User: The target is a Gp49-like PF05973 family protein from Bacteroidales.

Target sequence: MDEQIREIFYSEDYESFYSMLNVRQQEKYDYVEHIIKTQRIVNSKFIKKIEGSEFYEARISVGSDEYRTIVFAINASNFVDCSQVLFLNSFLKKDKKQYKKEVRKAEKLIEKYLED

Starting nanobody, numbered sequentially: QVQLQESGGGLVMTGGSLRLSCAVSGRTDDVGSVAWFRQAPGKEREFVSGMNLLNGSTYSADSVKDRFTISRDKTKNTVYLQMNSLKPEDTAVYYCAASLFYLREGGFTVSGLSYWGQGTQVTVSS

Reply: All structures and binding outcomes here are computed predictions, not measurements.

User: What happens to affinity when S99N+G112S is introduced into the binder?

Reply: Predicted affinity rises. In CDR3, S99 has no stable contact and G112 only grazes target E7 and F9. Both replacements rest against F9, perhaps covering its ring better. This mutant becomes the working design.

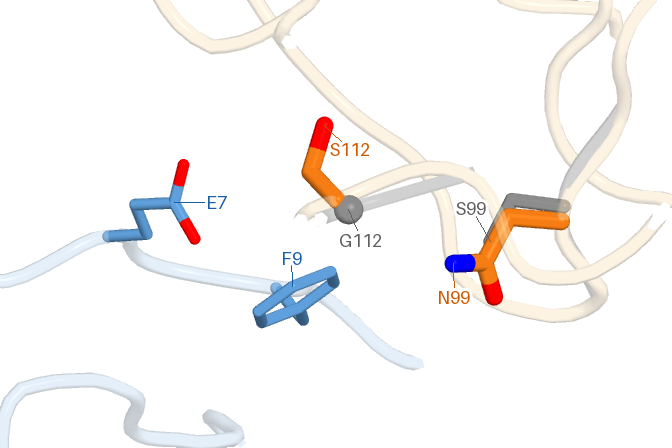
S99N and G112S near target E7 and F9, with old side chains gray, new ones orange and target residues blue. In every panel, a dashed line is a polar contact in that particular model; a bond that most other predictions lack is treated as absent in the text.

User: Would L54K+N99L tighten or loosen the grip?

Reply: Loosen it sharply, by prediction. L54, in CDR2, lies against target E12 and E15, and N99 against F9. Lysine ought to suit those acids, but the mutant cannot be placed reliably, leaving the loss unexplained.

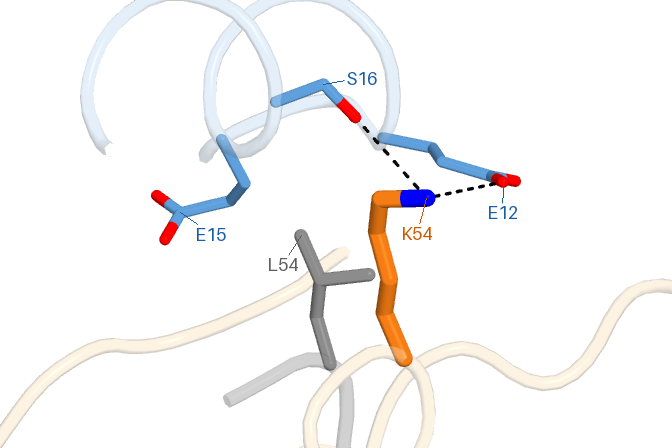
L54K beside target E12, E15 and S16.

User: Any binding penalty from N52D+F101L+Y102P+R104K?

Reply: Yes, a large predicted penalty, with no dependable structure. In the working design's CDR3, F101 touches target F9, L86 and Y113, Y102 pairs backbones with Y10, and R104 forms salt bridges with E15 and E33. Proline lacks a backbone NH and could disrupt that pairing, though the other mutations may contribute.

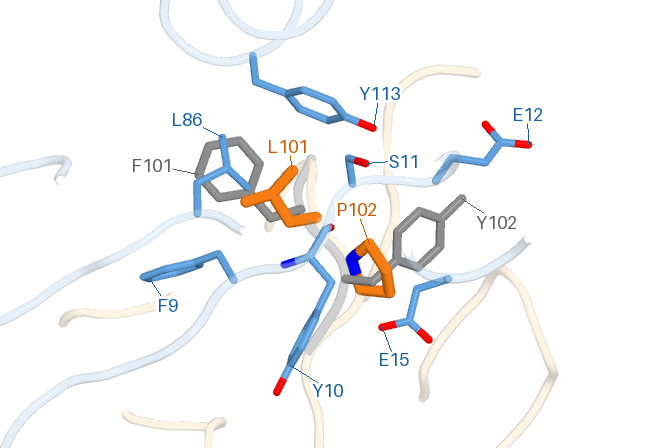
F101L and Y102P overlaid on the earlier pose, near target F9, Y10 and L86.

User: Does G32R+L54R+F108W+S112A reduce binding?

Reply: No, it increases predicted binding. R32, in CDR1, adds a salt bridge to target E12 where glycine had no lasting contact. R54 keeps leucine's contact with E15, bridges to E12 and hydrogen-bonds to S16. A112 still meets F9, while W108 stays off the interface. Positive charge plausibly suits this acidic helix, and all four mutations enter the working design.

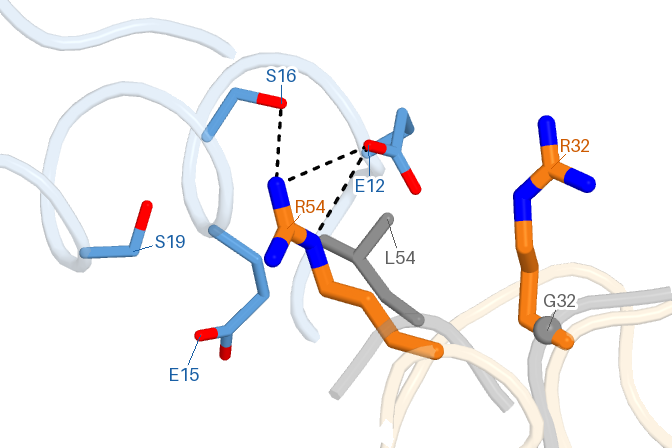
G32R and L54R by target E12, E15 and S16.

User: Does D30E+Y102L leave affinity intact?

Reply: No, predicted affinity drops steeply. In CDR1, D30's salt bridge with target K112 becomes a simple contact. L102 preserves the backbone bond to Y10 but loses tyrosine's contacts with S11 and E12, and R54's bridge to E12 also goes. Backbone pairing alone seems insufficient.

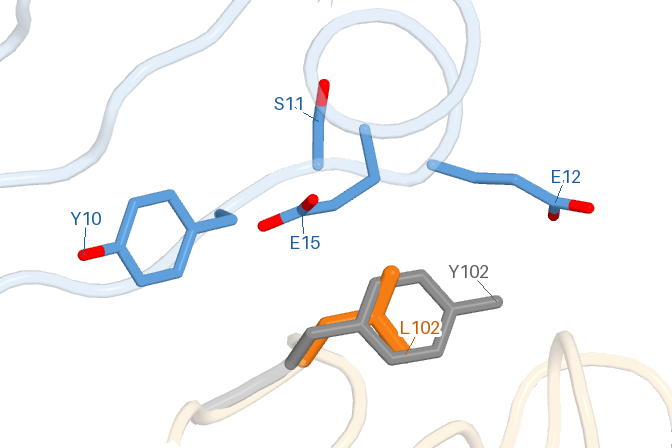
Y102L beside target Y10, S11, E12 and E15.

User: In what direction, if any, would R27F+R32L+F101G+Y102T move binding?

Reply: Far downward, the model predicts, with no trustworthy placement. The mutations remove the arginines that pair with target D116 and E12, along with both central aromatic rings. Any of these losses could matter.

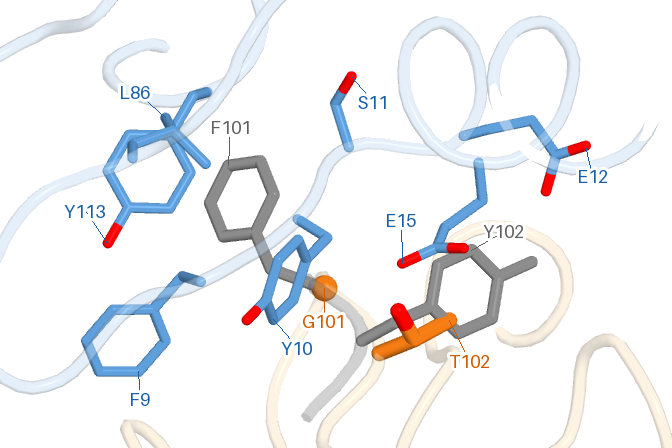
F101G and Y102T superimposed on the earlier pose, near target F9, Y10 and Y113.

User: What does R54D+Y102F do to affinity?

Reply: Predicted affinity falls heavily. D54 gives up arginine's contacts with target E12, E15 and S16, possibly repelled by the glutamates. F102 retains the Y10 backbone bond but lacks the hydroxyl for hydrogen bonding to E12.

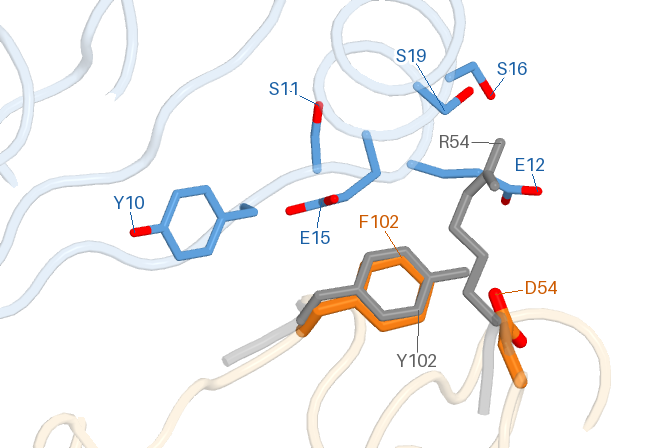
R54D and Y102F near target Y10, E12, E15 and S16.

User: Would F101M+R104K strengthen or weaken the hold?

Reply: Weaken it greatly, in the prediction, and no convincing complex emerges. Methionine stays hydrophobic and lysine positive, so shape may matter: F101 offers a flat ring to target F9, L86 and Y113, and R104's broad guanidinium reaches both E15 and E33.

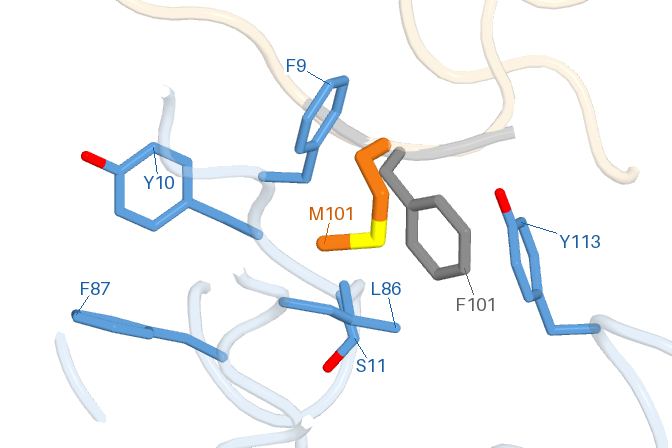
F101M laid over the earlier pose, among target F9, L86 and Y113.

User: Is there a cost to R54N+F101N+R104I+T109H?

Reply: Yes, a heavy predicted cost, and the binding mode is uncertain. Two arginines facing target acids disappear, a polar side chain replaces F101 at the hydrophobic patch, and the threonine that hydrogen-bonds to target E7 is replaced. Their effects cannot be separated.

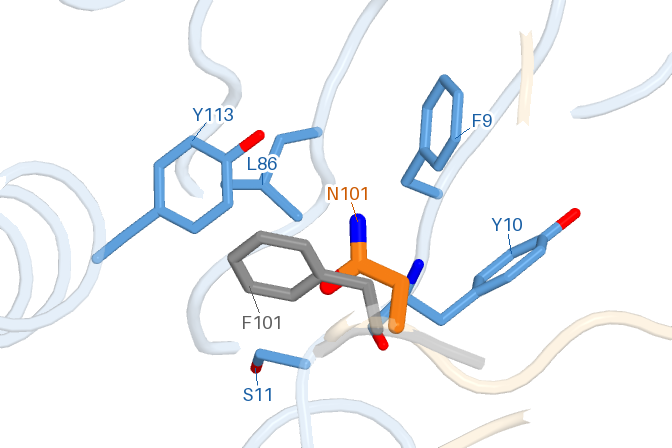
F101N mapped onto the earlier pose, near target F9, L86 and Y113.

User: Does D30G+R54N weaken binding?

Reply: Yes, predicted binding is much reduced. D30 and R54 form salt bridges with target K112 and E12, respectively. Neither replacement holds a contact and the binder shifts, suggesting that one or both residues help position it.

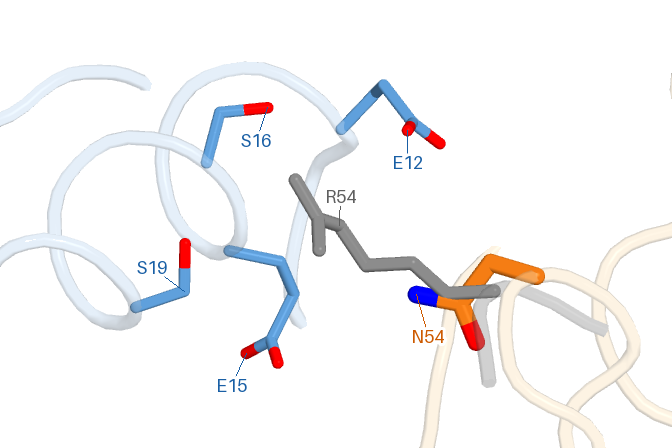
R54N near target E12, E15 and S16.

User: Is affinity preserved with R54Q+F101W+R104Y+G106Y?

Reply: No, predicted affinity plunges, without a reliable structure. The arginine bridges to target E12, E15 and E33 are no longer possible. Extra bulk might also crowd F101's site, or the spot where G106 brushes target Q4.

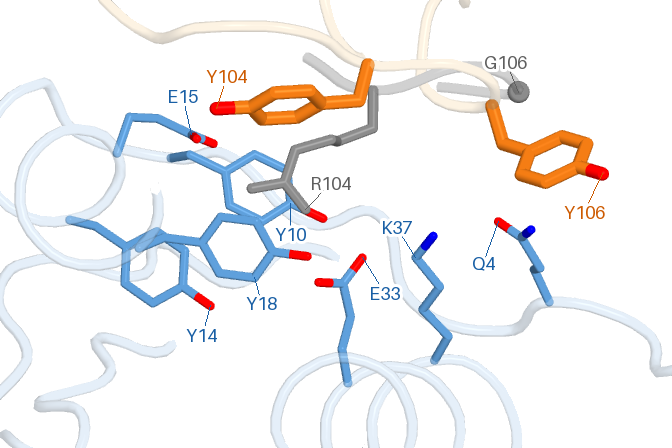
R104Y and G106Y overlaid on the earlier pose, near target Q4, E15 and E33.

User: Which way would R32L+N99E+F101D+R104Q move binding?

Reply: Steeply downward, by prediction, with the placement unresolved. The arginines at 32 and 104 go, while acids appear at 99 and 101, formerly beside target F9. That probably suits neither the target's glutamates nor its hydrophobic patch.

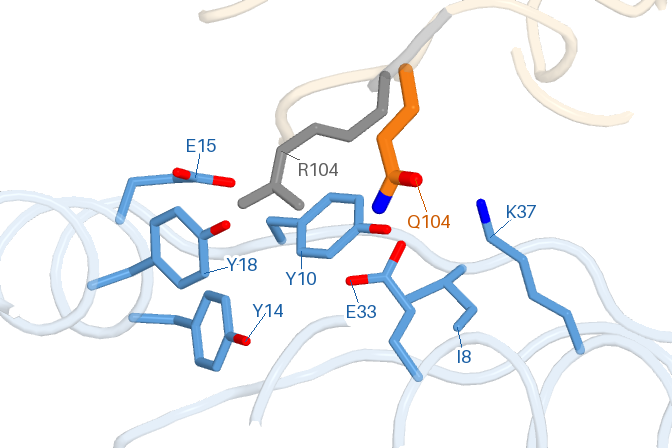
R104Q superimposed on the earlier pose, near target Y10, E15 and E33.

User: What happens to affinity with L100Y+S114F?

Reply: Predicted affinity rises. In CDR3, L100 only skims target Y113, whereas Y100 settles against it. Binder F101 also gains contact with target L114, and binder S111 hydrogen-bonds to Q84. F114, like the serine before it, has no stable target contact, so the tyrosine is the likelier contributor. Both join the working design.

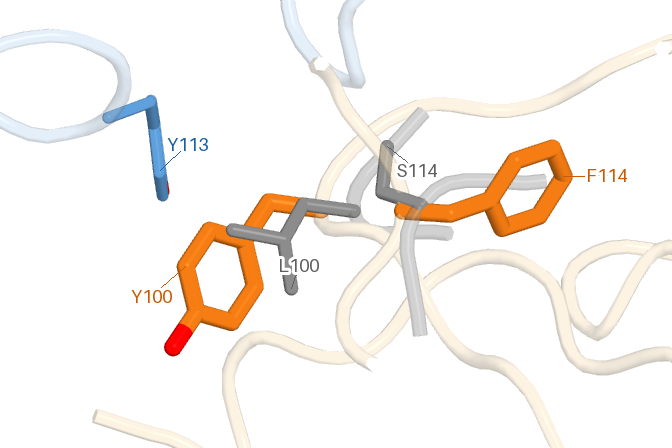
L100Y and S114F, shown with target Y113.

User: Would R27K+D30S+F101L+R104Q tighten or loosen the grip?

Reply: Loosen it severely, the model says, and no clear binding mode remains. In the working design, R27 bonds to target K112's backbone and D30 touches Y113. Losing F101's broad contact and R104's salt bridges may matter more, since this combination has fared badly each time.

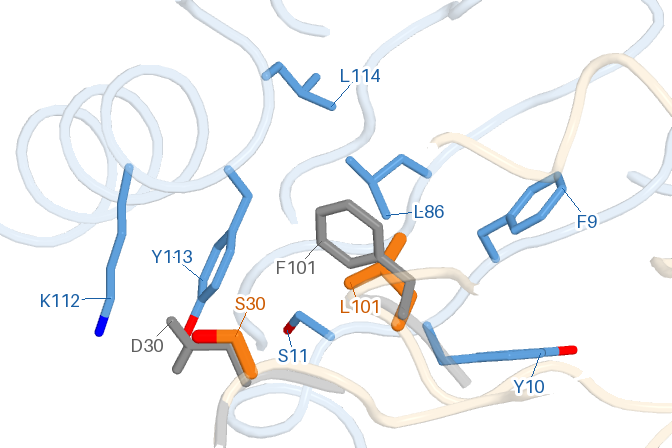
D30S and F101L laid over the earlier pose, near target F9, K112 and Y113.

User: Any penalty from D30K+V110R?

Reply: Yes, a large predicted one. K30 trades aspartate's contact with target Y113 for a bridge to D116 and a bond to K112's backbone, which binder R27 loses. R110, in CDR3, keeps valine's backbone bond to Q84. These contacts do not explain so large a drop.

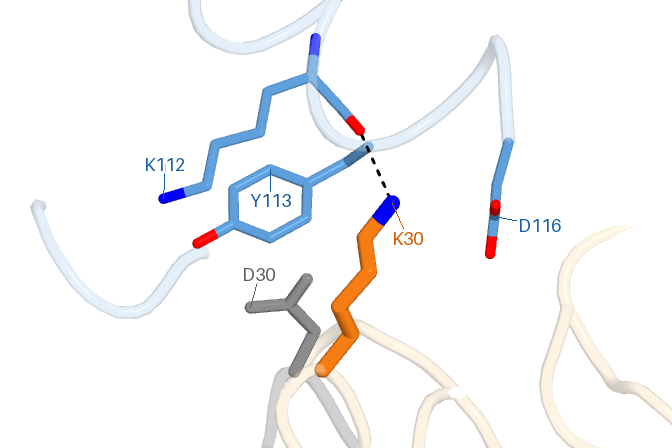
D30K beside target K112, Y113 and D116.

User: Does V34Y+R54F+Y102F+L113F reduce binding?

Reply: No, predicted binding roughly holds. F54 exchanges arginine's polar bonds for packing along target E15, S16 and S19. F102 keeps tyrosine's packing and backbone pairing, so the hydroxyl appears dispensable here. Binder F113 loses leucine's contacts with F9 and I74, and position 34 stays uninvolved. Gains may offset losses, and the working design is unchanged.

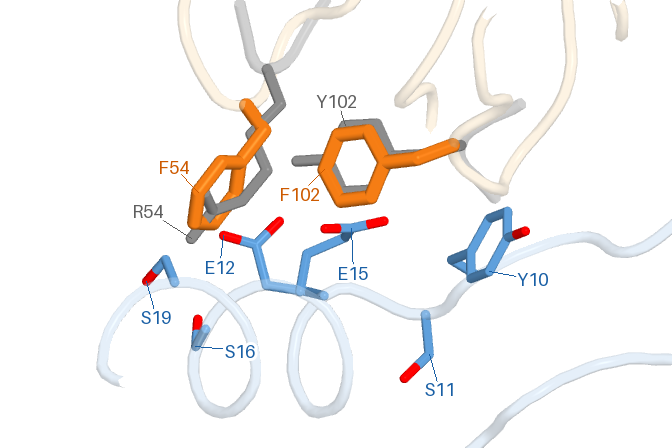
R54F and Y102F near target Y10, E15, S16 and S19.

User: Does Y100T+T109H leave affinity intact?

Reply: No, predicted affinity drops. T100 loses tyrosine's contact with target Y113, and binder F101 loses target L114. Position 109 merely swaps a glancing contact with Q84 for one with E7, so the missing ring is the more plausible cause.

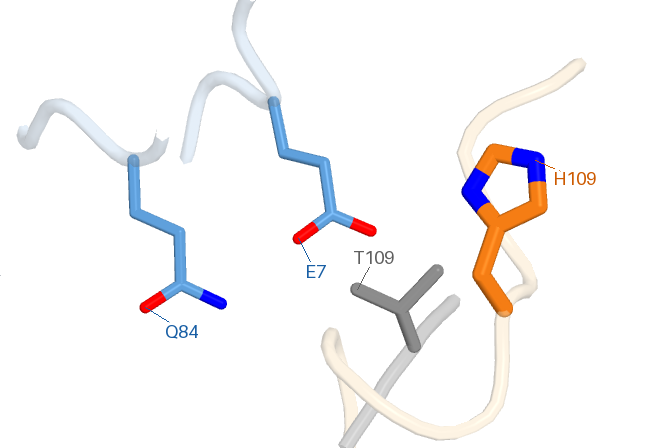
T109H near target E7 and Q84.

User: In what direction would N99G+F101S+Y102T+R104F move binding?

Reply: Sharply downward, by prediction, with no credible placement. N99 scarcely reaches target F9, but the other mutations remove the rings around F9 and Y10 and the charge facing E15 and E33, probably dismantling the interface's center.

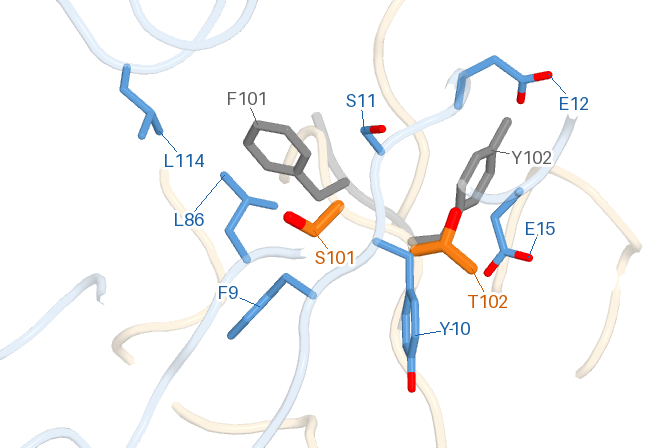
F101S and Y102T overlaid on the earlier pose, near target F9, Y10 and E12.

User: Which design is best overall, and what does this target want?

Reply: The working design carrying G32R+L54R+S99N+L100Y+F108W+G112A+S114F is predicted to bind far better than the start, with a confidently modelled interface.

Final sequence: QVQLQESGGGLVMTGGSLRLSCAVSGRTDDVRSVAWFRQAPGKEREFVSGMNLRNGSTYSADSVKDRFTISRDKTKNTVYLQMNSLKPEDTAVYYCAANYFYLREGGWTVSALFYWGQGTQVTVSS

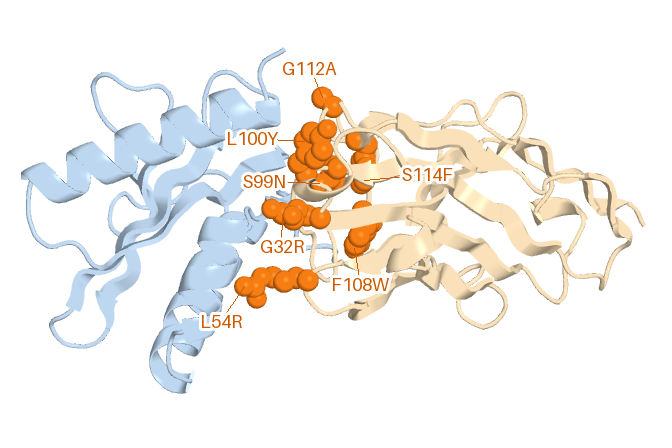
The final complex, with the target pale blue, the binder pale orange and side chains differing from the start as orange spheres.

The predictions favor a CDR3 that pairs backbones with target Y10 and covers the hydrophobic surface around F9, L86 and Y113. That means phenylalanine at binder 101, tyrosine or phenylalanine at 102, and probably tyrosine at 100, with leucines at 103 and 113 against target F9.

For the target's acids, they favor arginine at binder 104, facing E15 and E33, and at 54, facing E12, although phenylalanine at 54 is tolerated in one combination. R32 arrives with a gain, but its bridge is absent from the final model.

They disfavor aspartate or asparagine at 54, nonaromatic residues at 102, and replacing D30, F101 or R104, even conservatively. Every mutant combines mutations, and F101 and R104 never change in one with a reliable structure, so these individual preferences remain inferences.